The binder covers a patch of large ribosomal subunit protein uL24 made mostly of loops, where a cluster of small and medium-sized hydrophobic side chains lies among arginines, lysines and neutral polar groups.

The target sequence is: MAAKIKKGDTVVVLTGRDAGRSGEVIQVMPKEDKAFVRGVNLVKKHQRQTQNQEGGIISKEAAIQLSNIAVADANGKPTRVGFRILDDGRKVRFAKTTGDQIDG

The starting design, a helical minibinder of 83 residues, is: NEAEEYLKSAYRELGELFGNHYDEEYDDYKEFSFDELADNVLTMAKLKVAYLASDEDDLSDDERAIAEYAERVIEISEAIKRQ

Modelled complex:
Amino acid sequence: MAAKIKKGDTVVVLTGRDAGRSGEVIQVMPKEDKAFVRGVNLVKKHQRQTQNQEGGIISKEAAIQLSNIAVADANGKPTRVGFRILDDGRKVRFAKTTGDQIDG
Amino acid sequence: NEAEEYLKSAYRELGELFGNHYDEEYDDYKEFSFDELADNVLTMAKLKVAYLASDEDDLSDDERAIAEYAERVIEISEAIKRQ
């Protein structure tokens, strides 16, 4: 599963209060089997003031386990990811629901 | 009541099947109305079924059991919403 989800993927949340929400993967932490997804699993944090940022309480994404998200296919549905080898030798991901290539 | 207790149990079990624990500062469903809880449980179950169905031929026995459980949750939750 971890190798199937990459930074920049659009994913659907499968569990919890955010289930059904979609967002872009900001960062993957493969050793911890977790990722940050934009707009998902927001928690409130106290942020120290800096010259470029107003301090105080902000909402920030907390990590979510990779098992709780799935790549979204072209229809926005959660899909498992398969792999195929292109004519130029590149290994790319595809959405098993639609057969559409995920990697550009 | 019995419907609410079923939905609370389904919410937790669907979450545990994915192995996720969010920030425990808030219990995820305590701020849900009854209708919101029912909608959330139904959403999770439908997503699990859709995700597993994407590769139906390669499901393990455990994954097949999870899909069957999620299908039952859909059926029961839809019946609860009609009450």

The binder's third helix runs across target Leu14, Ala19 and Pro78 toward Arg80 and Lys96, while its first helix meets target Gly16 and Arg17. All structures here are computed, and every verdict on binding is a prediction drawn from them, with nothing measured. Each mutant is built on and compared with the baseline, the best design so far.

## Position 18

What does Phe18Met do in the first helix? Predicted binding stays about level, so the starting design remains the baseline. Phenylalanine only grazes target Leu14, Thr15 and Ser67, and methionine grazes Ser67 alone. New contacts from binder Asn20 and His21 bring no net benefit.

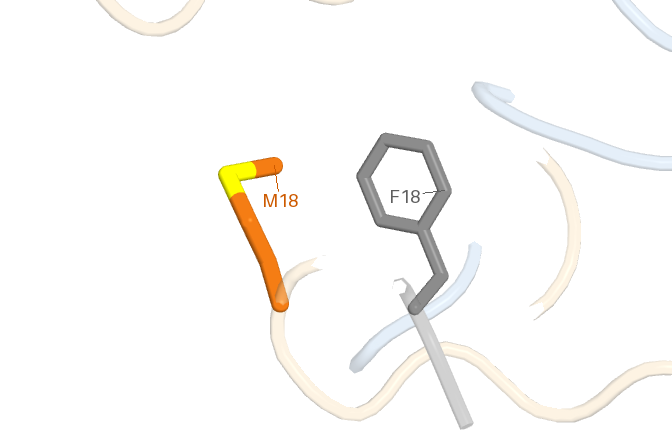
Phe18Met, with the old binder overlaid on the new pose, shows the old side chain in gray and the new in orange; target residues, blue in close-ups, are too distant to appear. Each close-up shows one of several predicted models, with close polar atoms joined by dashes; the text follows the consensus of the predictions, so the two can differ.

## Positions 28 and 48

How does Asp28Ala + Lys48Ile fare? The pair is predicted to stabilize the complex and becomes the baseline. In the second helix, Ala28 rests against target Arg17, which aspartate hardly reached. In the third, Ile48 meets target Thr15, where lysine had no lasting partner. Added nonpolar contact may explain the gain, though neither mutation is tested alone.

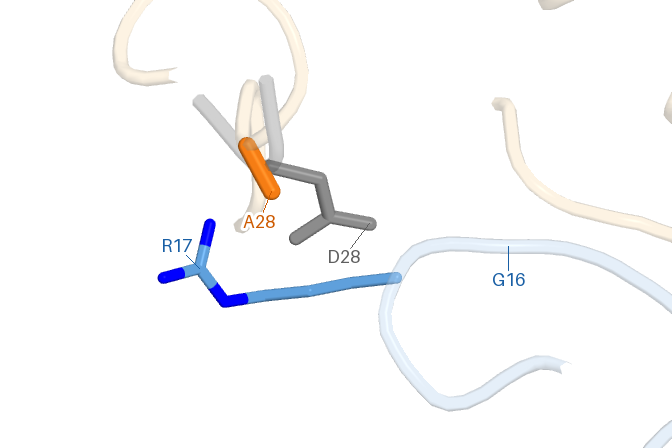
Asp28Ala is shown with target Gly16 and Arg17.

## Positions 17 and 61

Does Leu17Gln + Asp61Glu matter? The model sees little difference, and the baseline stays. These positions, in the first and fourth helices, make no consistent target contact before or after.

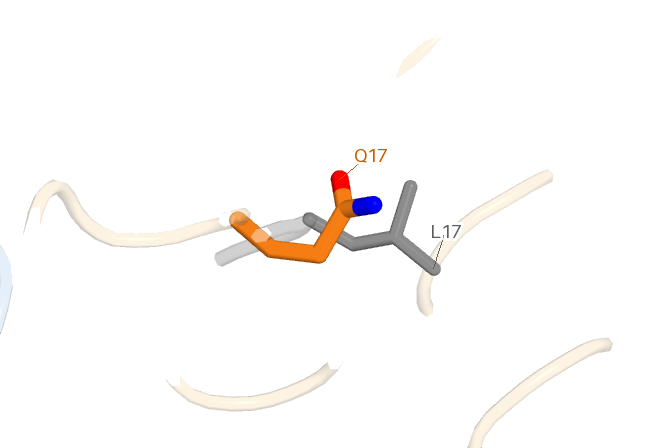
Leu17Gln is shown with no target residue near enough to draw.

## Positions 8, 28 and 44

What comes of Lys8Leu + Ala28Asp + Met44Gln? It is a comparable predicted binder and is not kept. Asp28 forms a salt bridge with target Arg17. Gln44 preserves methionine's contacts with target Thr15 and Ala19 and adds a hydrogen bond to the Gly16 backbone, while binder position 8 stays off the interface. The new polar bonds may only repay the cost of shedding water.

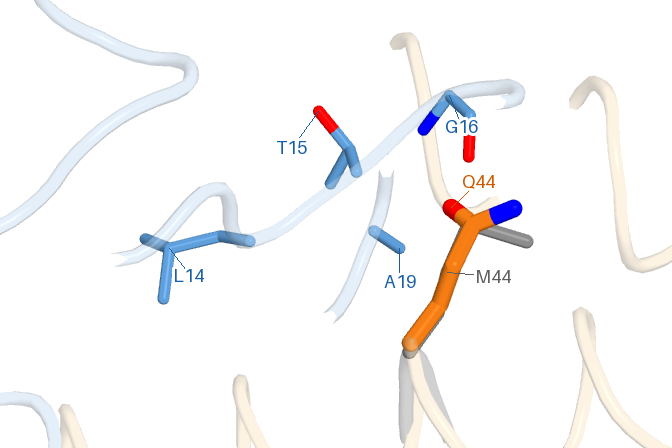
Met44Gln is shown with target Leu14, Thr15, Gly16 and Ala19.

## Threonine at 58

What about Asp58Thr, in the loop after the third helix? Predicted stability hardly moves, leaving the baseline in place. Threonine gives up aspartate's faint contacts with target Arg80 and Lys96. Elsewhere, the binder's Phe18 backbone bonds to target Ser67, and binder Glu25 meets target Arg17.

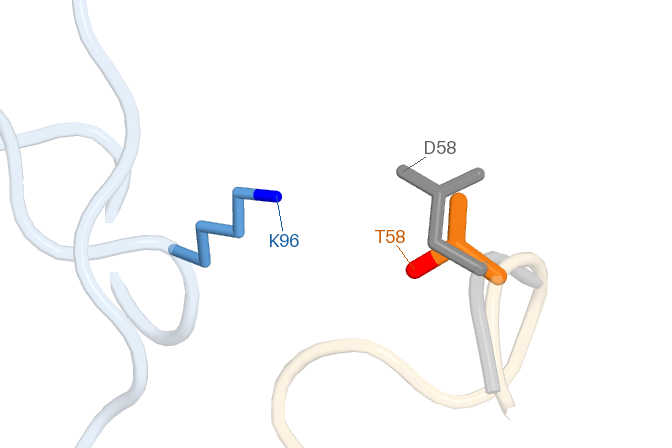
Asp58Thr is shown with target Lys96.

## Asparagine at 58

And Asp58Asn? This mutant is a better predicted binder and becomes the baseline. Asn58 just brushes target Lys96, binder Tyr22 settles against target Asn41, and the backbone bond to target Ser67 appears again. Threonine also removes the charge and gains that bond, so neither feature suffices, and the contacts leave the improvement largely unexplained.

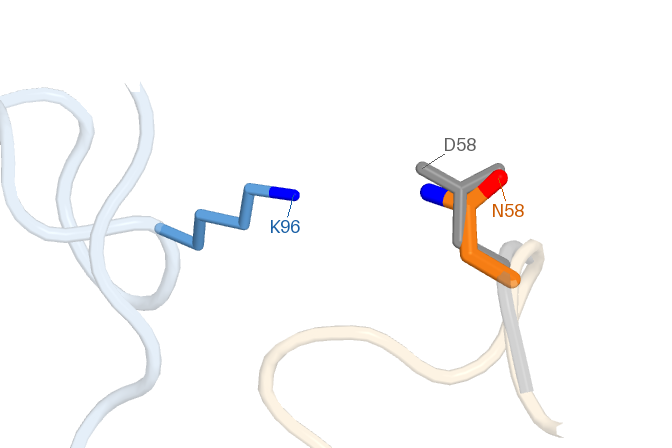
Asp58Asn is shown with target Lys96.

## Positions 21, 50 and 72

Does His21Arg + Ala50Asp + Arg72Lys shift the balance? By the model, it is about as likely to bind, and the baseline holds. Loop residue Arg21 bonds to target Gln65 through its backbone, Asp50 touches target Pro78 as alanine did, and position 72 stays out of contact. Binder Tyr22 leaves target Asn41 at no evident net cost.

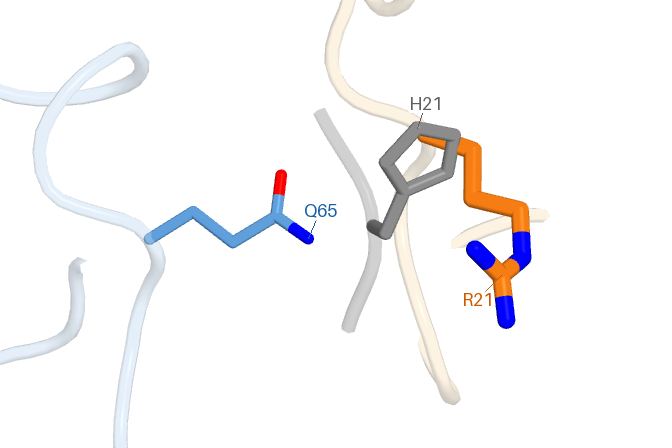
His21Arg is shown with target Gln65.

## Position 20

What happens with Asn20Gly in the same loop? Predicted binding is much the same, and asparagine stays. A hydrogen bond from this residue's backbone to target Asn68 gives way to a glancing contact with Gln65, suggesting that the bond contributes little here.

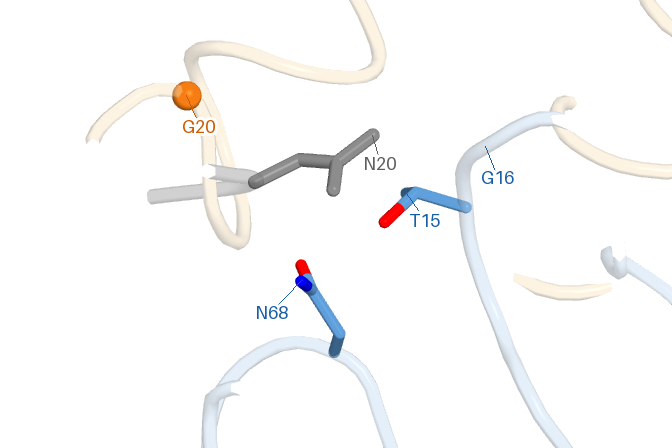
Asn20Gly is shown with target Thr15, Gly16 and Asn68.

## Positions 21, 40 and 47

How does His21Phe + Asn40Asp + Leu47Ala compare? It is far less likely to bind, by the model, and is dropped. Its placement is uncertain, so only the old contacts offer clues. Leu47 covers target Leu14, Ala19 and Pro78, a space alanine probably cannot fill. Binder Asn40 bonds to the target's Gly16 backbone, and aspartate lacks its hydrogen-bond donor. Binder His21 is peripheral, but the three effects cannot be separated.

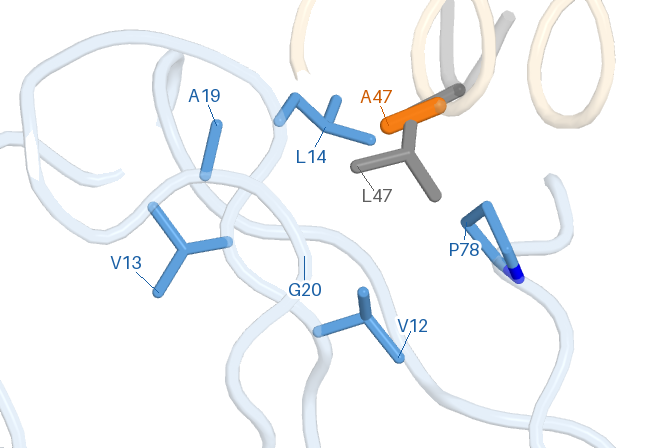
Leu47Ala is shown with target residues including Val12, Leu14, Ala19 and Pro78.

## Positions 11, 54 and 63

What follows from Tyr11Asn + Ser54Leu + Glu63Trp? The trio is predicted to destabilize the complex severely and is discarded, with no reliable bound structure. In the baseline, Tyr11 lies on target Gly16 and bonds to the Arg17 backbone. Binder Ser54 and Glu63 hold target Arg80 by its backbone and its charge, respectively. Losing these interactions, or crowding the site with bulk, could be responsible.

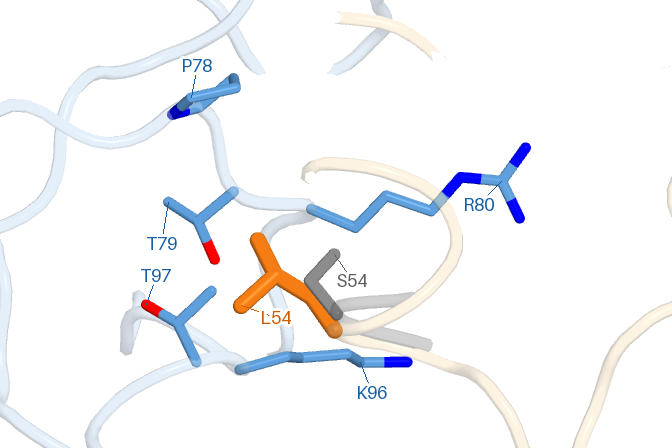
Ser54Leu, overlaid on the earlier design's pose, is shown with target Pro78, Thr79, Arg80, Lys96 and Thr97.

## Positions 48, 51 and 55

How does the third helix take Ile48Met + Tyr51Lys + Asp55Glu? The result is a far poorer predicted binder, which the model cannot place with confidence, so the baseline stands. Tyr51 ordinarily spans target Leu14, Ala70, Pro78, Thr79 and Arg80, and lysine would put a positive charge beside that arginine. Lengthening binder Asp55 might also disturb its salt bridges to target Arg80 and Lys96. Binder Ile48 has only a slight contact to lose.

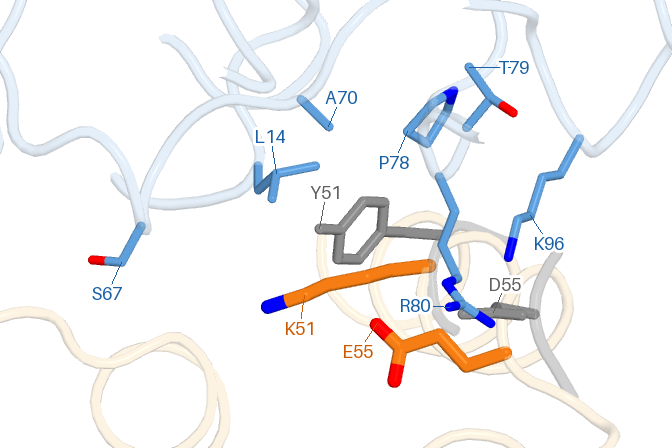
Tyr51Lys + Asp55Glu is shown with target residues including Leu14, Pro78, Arg80 and Lys96.

## Positions 22, 50 and 59

Where does Tyr22Glu + Ala50Gly + Leu59Phe land? The model finds it less likely to bind, and it is set aside. Glu22 loses target Asn41, Gly50 retains little contact with target Pro78, and Phe59 skims target Arg80 as leucine did. The salt bridge from binder Asp55 to that arginine also disappears. These losses may add up, along with glycine's tendency to loosen a helix.

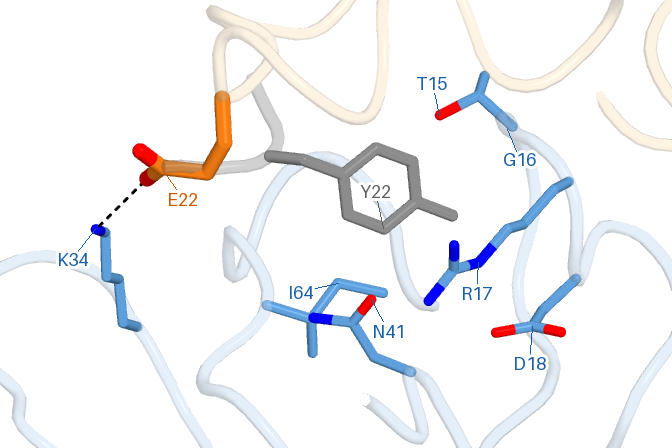
Tyr22Glu is shown with target residues including Arg17, Asp18 and Asn41.

## Position 51

What does exchanging rings with Tyr51His do? It is predicted to destabilize the complex greatly, so tyrosine stays. Histidine still reaches target Leu14, Ala70, Pro78 and Arg80 but loses Thr79. Elsewhere, a contact with target Gly16 appears and one with Asn41 goes. Such modest changes do not fully explain the drop; the smaller, more polar ring may cover this patch less well.

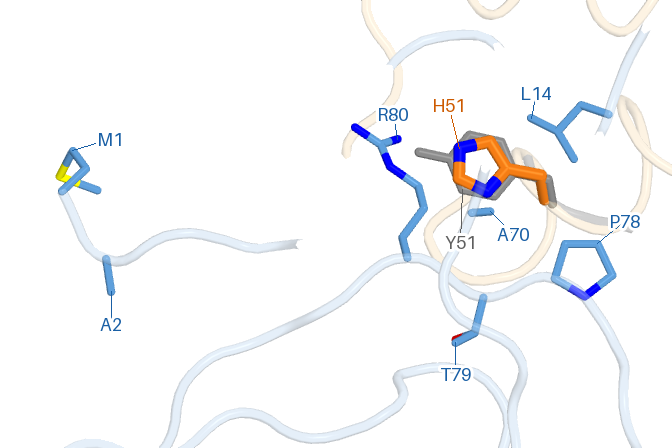
Tyr51His is shown with target residues including Leu14, Ala70, Pro78, Thr79 and Arg80.

## Positions 15, 18 and 50

What is the effect of Gly15Tyr + Phe18Met + Ala50Glu? A better predicted binder emerges and becomes the baseline. Where glycine hardly reached the target, Tyr15 lies against target Thr15 and Gly16 and bonds to Gln65. Met18 trades phenylalanine's contacts with target Leu14 and Ser67 for Thr15. Glu50 keeps target Pro78 and adds a salt bridge to Lys77. Binder Asn20 also gains hydrogen bonds to target Thr15 and Ser67, so several changes could contribute.

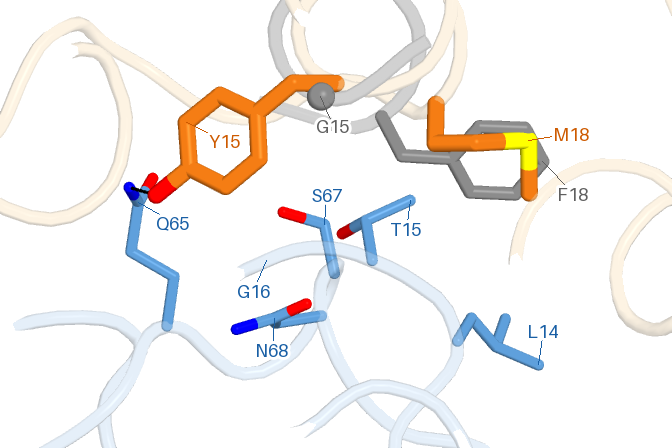
Gly15Tyr + Phe18Met is shown with target residues including Leu14, Thr15, Gly16, Gln65 and Ser67.

## Positions 20 and 48

How does Asn20Ile + Ile48Leu turn out? Binding becomes far less likely, by the model, and neither mutation is kept. Ile20 touches target Gln65, Ser67 and Asn68, but cannot reproduce asparagine's hydrogen bonds. Leu48 loses a light contact with target Thr15, and binder Tyr15 loses its bond to target Gln65. Since glycine at 20 was tolerated earlier, asparagine may matter only in its new network, isoleucine may fit badly, or Leu48 may share the blame.

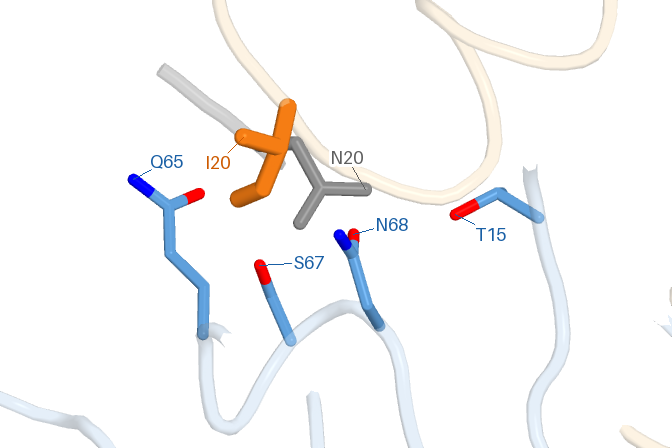
Asn20Ile is shown with target Thr15, Gln65, Ser67 and Asn68.

## Position 15

What does the reversal Tyr15Gly do? Predicted stability is essentially unchanged, and the baseline keeps tyrosine. The ring's contacts with target Thr15, Gly16 and Gln65 mostly vanish, so they appear dispensable. Because Phe18Met alone was also neutral, Glu50 is a plausible source of the earlier gain, although it is never isolated.

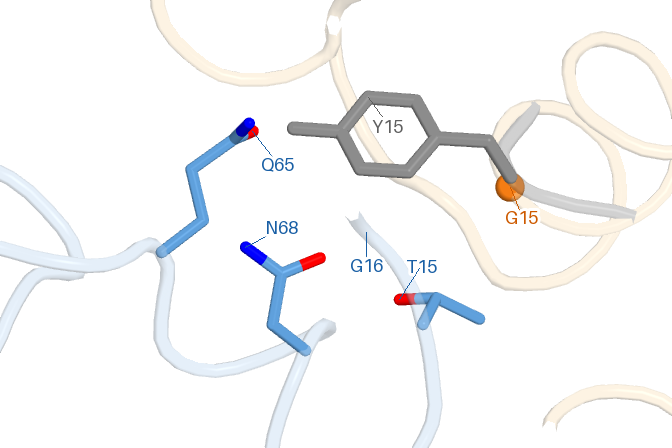
Tyr15Gly is shown with target Thr15, Gly16, Gln65 and Asn68.

## What this surface favors

The best design carries Gly15Tyr + Phe18Met + Asp28Ala + Lys48Ile + Ala50Glu + Asp58Asn. It is a far better predicted binder than the start, with a confidently modelled interface.

Its sequence is: NEAEEYLKSAYRELYELMGNHYDEEYDAYKEFSFDELADNVLTMAKLIVEYLASDEDNLSDDERAIAEYAERVIEISEAIKRQ

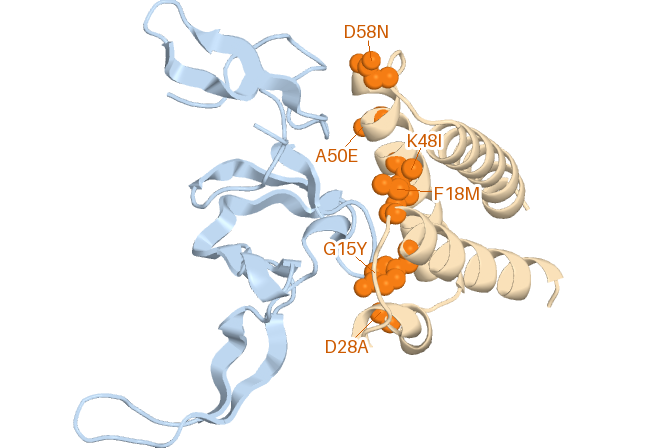
The final complex shows the target in pale blue and the binder in pale orange, with side chains that differ from the start as orange spheres.

The predictions favor a third helix that covers the target's hydrophobic patch around Leu14 and Pro78. Binder Tyr51 has the clearest support, since even histidine is a poor substitute. Evidence for a sizeable nonpolar residue at 47 comes from its contacts and a combined mutant.

Around this core, the models favor acidic partners for the target's positive charges: binder Asp55 and Glu63 for target Arg80, Asp55 also for target Lys96, and probably binder Glu50 for target Lys77. They also support keeping binder Tyr11, Asn40 and Ser54 against the target's loops and Asn20 in its hydrogen-bond network, though these lessons rest on grouped mutations. Nonpolar residues at binder positions 28 and 48 are favored as a pair, as is asparagine at 58.

The predictions argue against shrinking or charging the hydrophobic core, and against swapping the polar anchors for bulky nonpolar side chains. Extra contacts at the rim do not by themselves ensure better predicted binding.